Side-chain swaps in a minibinder against SUMO

The target is small ubiquitin-related modifier (SUMO).

Target sequence: MSGVTNQEEDKKPTDQSAHINLKVKGQDGNEVFFRIKRSTQLKKLMNAYCDRQSVDLNSIAFLFDGRRLRAEQTPEELEMEDGDEIDAMLHQTGGGGAII

Starting binder sequence: SDDFIMRNLSPRMLRAYVRVYRKALRKLRAARSRRERARLYTKHIADILFQIVGFVLGIPDDEPVVLTQAEVEVLARQLERARRRVEREERAQ

Computed backbone of the complex, before any changes:
């Protein structure tokens, strides 16, 4: 048994296991940062993104690992990790159309 | 002042967050790639800002905390300024 050091801070449990920090990157290079519960439906992230960017939710596709996200999915079920990125794209902009 | 962090945090809370911030900076310096550094930044630096903002604004635990890139940049500079101030005060004691 090696000696115990003064590492009580290193063992402190946090609610970080229940929360996840994510970044949403728009086509214009703008990024929006989110902290949500891993059990929270991504609808809340999508709505908040659209509110802050003043865009219509129906005009945005959110992609994770190249696959389109659905509003009812959660970070937990998608096995997202802290610091993961989500791409926000206007309705598959034809030839690089509208940039947010 | 225009400094959201200094305006809204007690000296005790400011010192606590600066301690966490210093640890996060060490983790960023140890990152081996730009991608890893960006991931660690979101995981650790942005997290401190989320906690401060959520606390100050009273955002419920089950409600998302949202910060734009511009807001993160402003708040991160304020946090760095707070770190320098706290360290000066520590040296004066």
């Amino acid at each position: 048994m090696s000696g115990v050091t003064n590492q009580e801070e290193d063992k402190k449990p946090t609610d970080q296991s229940a929360h996840i920090n994510l970044k949403v990157k728009g086509q214009d290079g703008n990024e929006v940062f989110f902290r949500i519960k891993r059990s929270t439906q991504l609808k809340k992230l999508m709505n908040a993104y659209c509110d802050r960017q003043s865009v219509d939710l129906n005009s945005i596709a959110f992609l994770f690992d190249g696959r389109r996200l659905r509003a009812e999915q959660t970070p937990e079920e998608l096995e997202m990790e802290d610091g993961d990125e989500i791409d926000a794209m206007l309705h598959q902009t034809g030839g690089g159309g509208a940039i947010i | 002042s225009d400094d959201f962090i200094m305006r809204n945090l007690s000296p005790r809370m400011l010192r606590a967050y600066v301690r966490v911030y210093r640890k996060a900076l060490r983790k960023l310096r140890a990152a081996r790639s730009r991608r890893e550094r960006a991931r660690l930044y979101t995981k650790h630096i942005a997290d401190i800002l989320f906690q401060i903002v959520g606390f100050v604004l009273g955002i419920p635990d089950d409600e998302p905390v949202v910060l734009t890139q511009a807001e993160v940049e402003v708040l991160a500079r304020q946090l760095e300024r707070a770190r320098r101030r706290v360290e000066r005060e520590e040296r004066a004691q």

All structures and effects described here come from computation rather than experiment.

1. Problem: The binder's Gln69 makes a backbone hydrogen bond with target Glu31. Is predicted binding preserved, improved or reduced following Gln69Arg? Solution: Reduced. Arginine forms a salt bridge with target Glu31 and touches target Phe33, but loses the backbone bond and sits near the target's positive Lys23. Those costs may outweigh the gains.

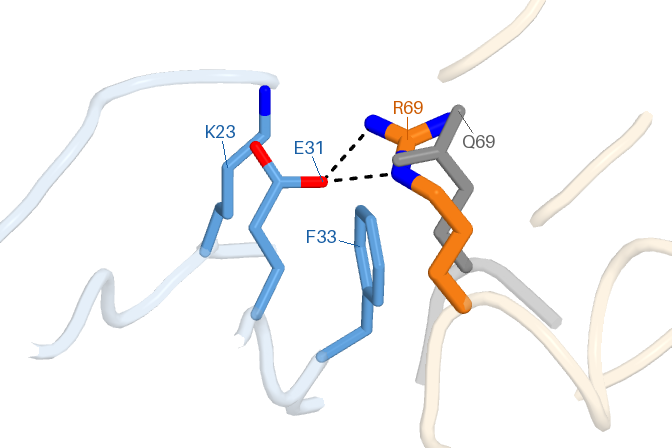
Gln69Arg near target Lys23, Glu31 and Phe33, with the old side chain gray, the new one orange and target residues blue. Only one of the repeated predictions is pictured each time, with dashes for its possible hydrogen bonds; some don't hold up in repeat predictions, and the text doesn't count them.

2. Problem: Val66, on the binder's strand, rests against target Phe34 and Arg52, and its backbone hydrogen-bonds to that arginine. Does the Val66Ala variant hold on more tightly? Solution: Seemingly not; its predicted grip loosens sharply. Alanine keeps only the contact with target Phe34, and the binder shifts position. A lone methyl group is probably too small for this site.

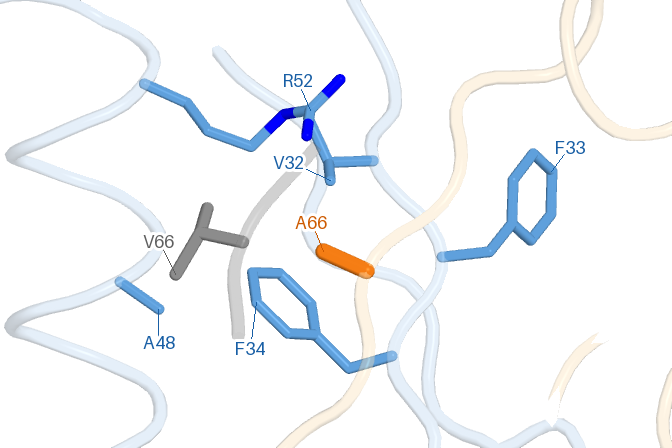
Val66Ala with target Val32, Phe33, Phe34, Ala48 and Arg52.

3. Problem: The binder's Val66 is back against target Phe34 and Arg52. How does modelled binding shift, if at all, with Val66Tyr? Solution: It shifts far downward. Tyrosine touches both residues and also reaches target Val32 and Ala48, yet the backbone bond to target Arg52 disappears. Accommodating the large ring may spoil the strand's fit.

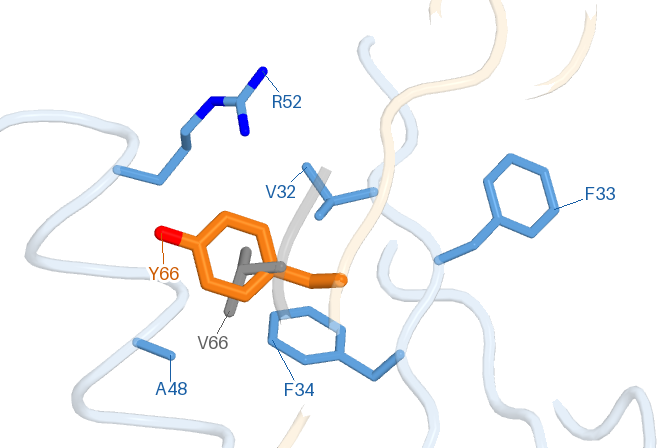
Val66Tyr with target Val32, Phe33, Phe34, Ala48 and Arg52.

4. Problem: The binder's Met13, in its second helix, has no steady target contact, while its Gln69 bonds to the backbone of target Glu31. Would Met13Thr + Gln69Lys lose grip? Solution: No, its predicted grip tightens, and it becomes the running best. Threonine meets target Lys11. Lysine touches target Phe33 and, unlike arginine, keeps the backbone bond. Either swap could be responsible.

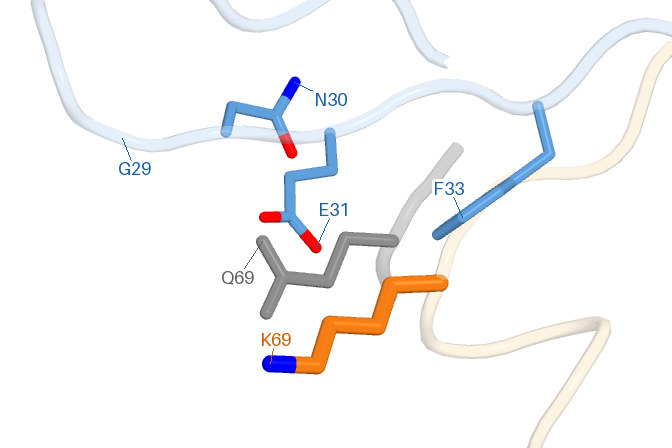
Gln69Lys with target Gly29, Asn30, Glu31 and Phe33.

5. Problem: The binder's Phe55 touches target Lys11, and its loop residue Asp61 hydrogen-bonds to target His19 and pairs with target Lys37. Is predicted binding preserved, improved or reduced following Phe55Asp + Asp61Glu? Solution: Preserved, and the running best stands. The new aspartate has no steady contact, while glutamate keeps only a backbone bond to target His19. The binder's Lys69 loses its contacts too, so the unchanged result is hard to explain.

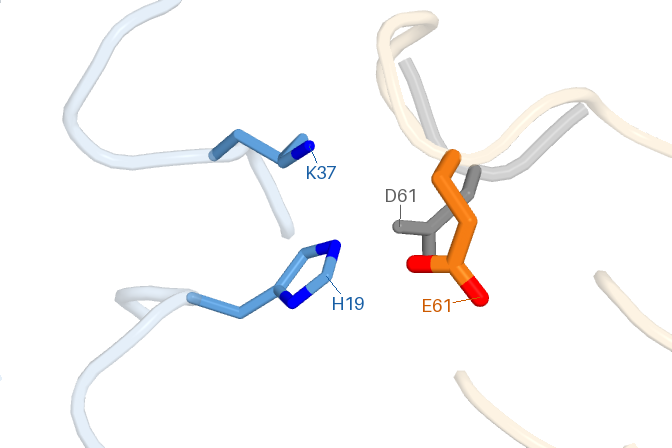
Asp61Glu with target His19 and Lys37.

6. Problem: The binder's loop residue Glu63 lies against target Lys44 and forms a salt bridge with it. Does Glu63Asp hold on more tightly? Solution: Seemingly not; its modelled grip stays similar, and the swap is dropped. The shorter aspartate keeps the salt bridge, suggesting that either acid can reach this lysine.

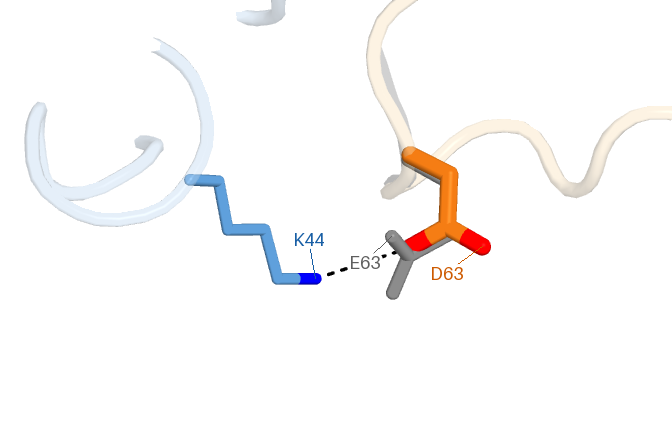
Glu63Asp with target Lys44.

7. Problem: The binder's Thr13 sits against target Lys11. Which way, if any, does predicted binding move with Thr13Gln? Solution: Downward. Glutamine finds no steady partner, although the binder's Arg12 now touches target Asp10. Methionine also lacked a contact here, so compact threonine may fit better than a long, flexible side chain.

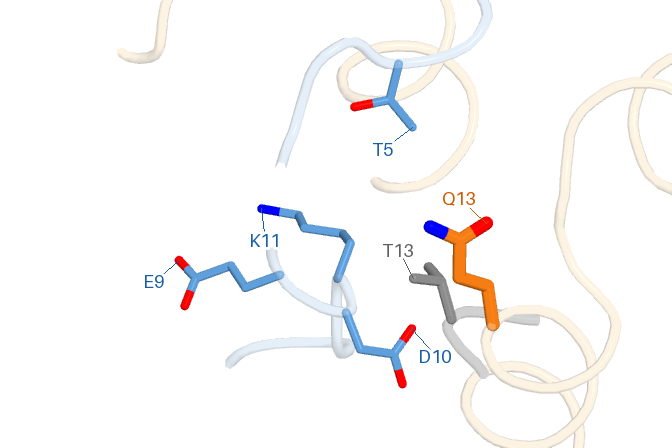
Thr13Gln with target Thr5, Glu9, Asp10 and Lys11.

8. Problem: The binder's Arg12 only grazes target Glu9, while its Asp61 engages target His19 and Lys37. If Arg12Val + Asp61Gly were made, would it lose grip? Solution: Yes, its expected grip would loosen greatly. No reliable bound arrangement emerges, so there are no new contacts to read. Glycine removes a charge and may make the loop too flexible, but the valine could also contribute.

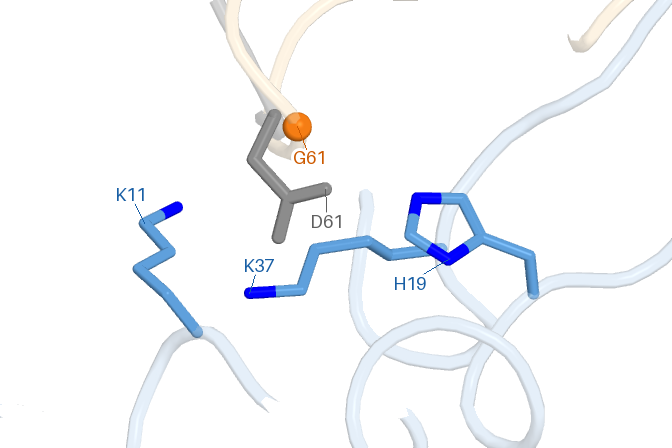
Asp61Gly with target Lys11, His19 and Lys37.

9. Problem: The binder's Val66 still contacts target Phe34 and Arg52. Does Val66Pro preserve, improve or reduce computed binding? Solution: It reduces it severely. Proline touches only target Phe34, and hydrogen bonds to target Asn21 and Glu31 vanish elsewhere. Its constrained backbone probably distorts the strand. Like alanine and tyrosine, it forfeits the bond to target Arg52.

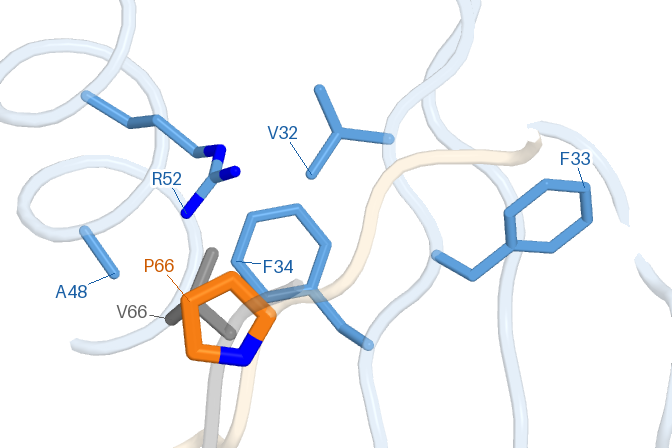
Val66Pro with target Val32, Phe33, Phe34, Ala48 and Arg52.

10. Problem: Tyr41, in the binder's third helix, has no lasting target contact. Does Tyr41Phe hold on more tightly? Solution: Seemingly yes, by the prediction, and the swap joins the running best. Phenylalanine has no steady contact in this model either, but the binder's Thr42 regains target Asn21 and Phe33, and its Lys43 backbone bonds to that asparagine. Removing the hydroxyl may help the helix settle against the target.

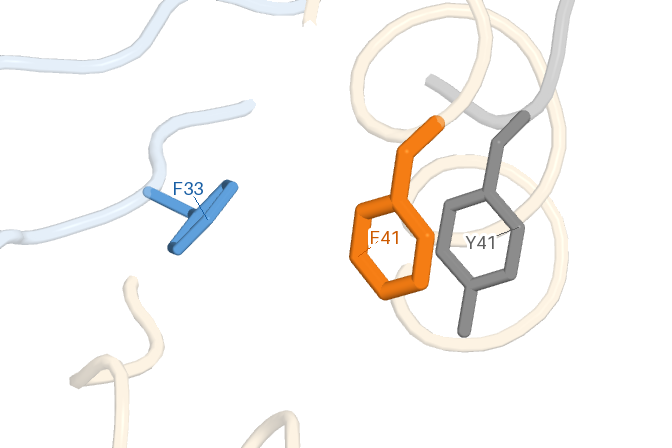
Tyr41Phe with target Phe33.

11. Problem: Arg39, in the same binder helix, leans on Gly83 in a target loop. How does modelled binding shift, if at all, with Arg39Ala? Solution: It shifts downward. Alanine loses that contact, the binder's Thr42 leaves target Phe33, and its Lys43 loses the bond to target Asn21. Arginine's reach and positive charge likely suit this acidic loop.

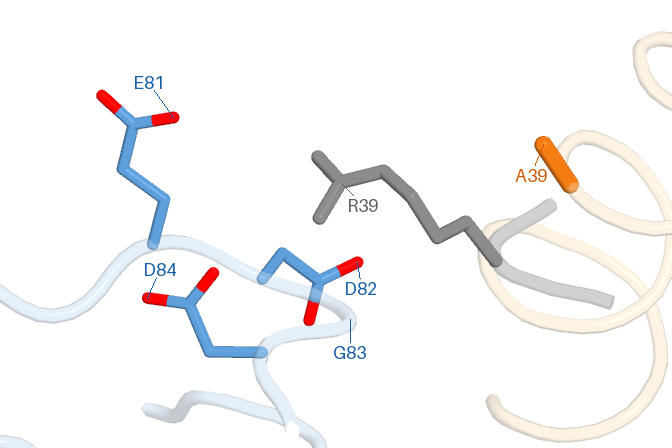
Arg39Ala with target Glu81, Asp82, Gly83 and Asp84.

12. Problem: Val65, on the binder's strand, pairs backbone to backbone with target Arg35. Would Val65Gln lose grip? Solution: No, its predicted grip tightens, and the swap is carried forward. Glutamine keeps the same bond. Elsewhere, the binder's Ala46 meets target Phe33 while other contacts lapse, including a salt bridge to target Lys44. These changes do not clearly explain the gain.

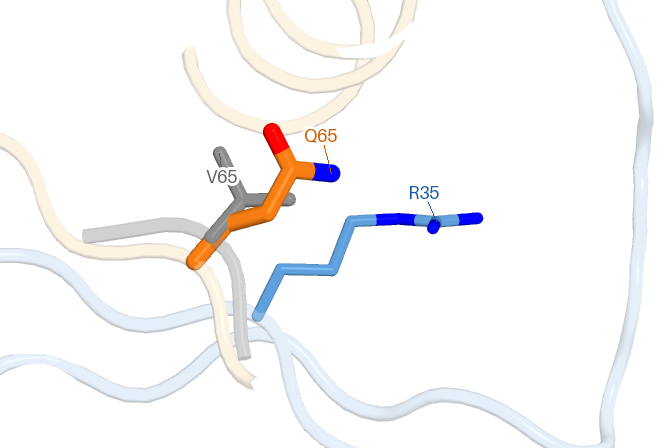
Val65Gln with target Arg35.

13. Problem: The binder's Thr42 nestles among target Asn21, Leu22, Phe33 and Gly83, and its Pro64 touches target Ile36 and Lys44. Is predicted binding preserved, improved or reduced following Thr42His + Pro64Ile? Solution: Reduced. Histidine trades target Asn21 and Leu22 for Lys23 and a hydrogen bond to the Gly83 backbone, while isoleucine adds target Phe34 and Leu45. However, the binder's Phe41 and Ala46 leave target Phe33, and its Asp61 loses a salt bridge. Histidine's bulk or the loss of proline's rigidity could be the cause.

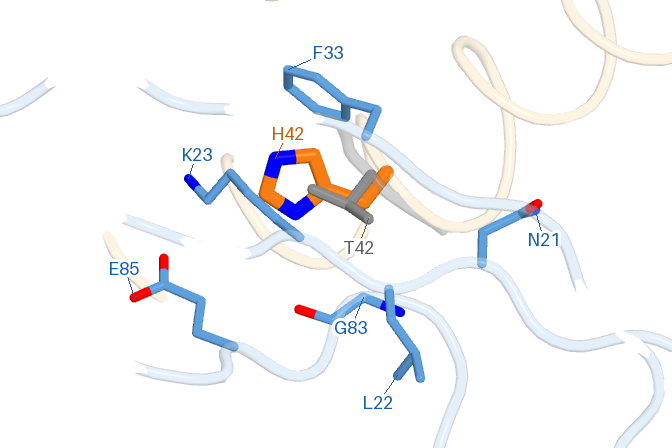
Thr42His with target Asn21, Leu22, Lys23, Phe33, Gly83 and Glu85.

14. Problem: In the running best, neither Val20 nor Phe55 consistently touches the target. Does Val20Leu + Phe55Val hold on more tightly? Solution: Seemingly not; its computed grip stays similar, and neither swap is kept. The replacements make no steady contact either, which probably explains the tolerance.

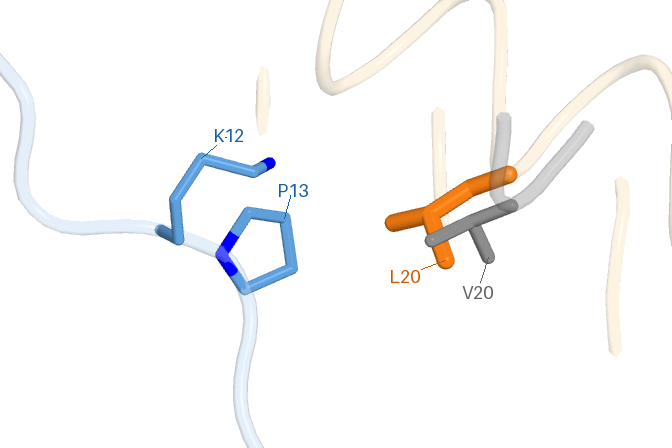
Val20Leu with target Lys12 and Pro13.

15. Problem: The binder's Phe55, in the third helix, remains without a steady target partner. How does predicted binding shift with Phe55Leu? Solution: It doesn't shift appreciably, so phenylalanine stays. Leucine also lacks a partner. Together with the aspartate and valine variants, this suggests that the interface asks little of this position.

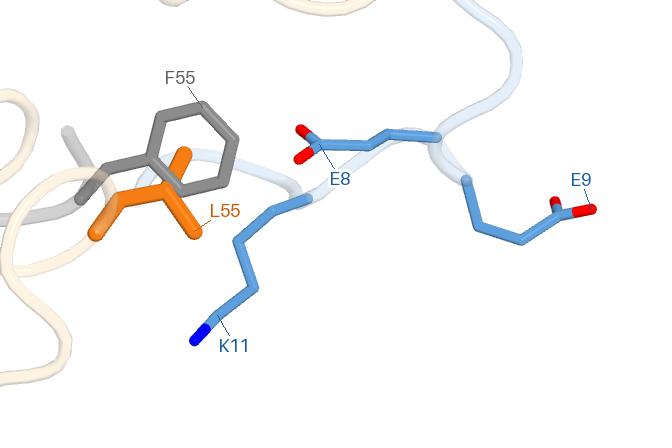
Phe55Leu with target Glu8, Glu9 and Lys11.

16. Problem: In the running best, the binder's Phe41 now lies against target Phe33. Would Phe41Leu lose grip? Solution: No, its modelled grip stays about the same, and the swap is not kept. Leucine maintains the contact, so a nonpolar side chain seems sufficient without an aromatic ring.

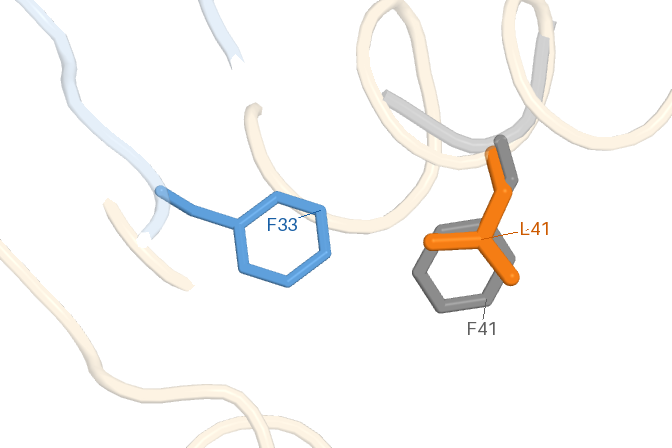
Phe41Leu with target Phe33.

The best design overall comes from round 12 and carries Met13Thr + Tyr41Phe + Val65Gln + Gln69Lys. It is predicted to bind far better than the start, with a confidently modelled interface.

Final binder sequence: SDDFIMRNLSPRTLRAYVRVYRKALRKLRAARSRRERARLFTKHIADILFQIVGFVLGIPDDEPQVLTKAEVEVLARQLERARRRVEREERAQ

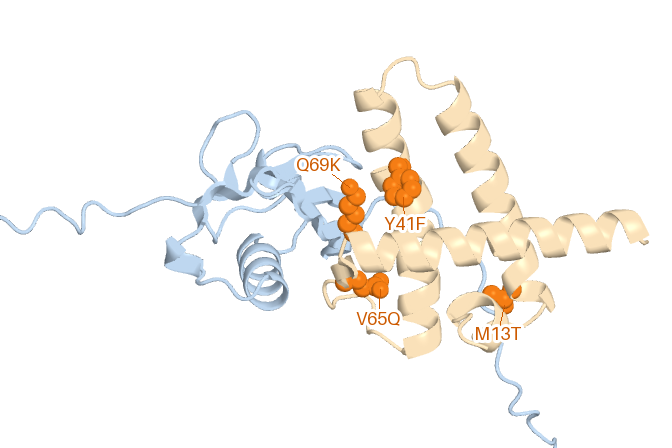
The final complex, with the target pale blue, the binder pale orange and side chains that differ from the start as orange spheres.

The predictions favor a binder that lays a short strand along the target's own. Binder positions 65, 67 and 69 make backbone bonds with target Arg35, Phe33 and Glu31, respectively. Glutamine is preferred to valine at 65, while 66 calls for valine, whose compact, branched shape appears to fit target Phe34 and Arg52. Lysine at 69 is favored in combination with threonine at 13.

On the binder's third helix, the favored pattern is a long, positive Arg39 beside target Asp82 and Gly83, nonpolar phenylalanine or leucine at 41, and a small Thr42. The binder's Ala46, Phe50 and Val72 help cover target Phe33. Acids at binder positions 47, 61 and 71 pair with target Arg35, Lys37 and Arg52, though only 61 is varied here, and never alone.

The predictions argue most strongly against alanine, tyrosine or proline at binder position 66, and against Arg12Val + Asp61Gly. They also disfavor glutamine at 13, alanine at 39, arginine at 69 and Thr42His + Pro64Ile. Extra contacts seem to offer little when they disturb the fit of the strand or helix.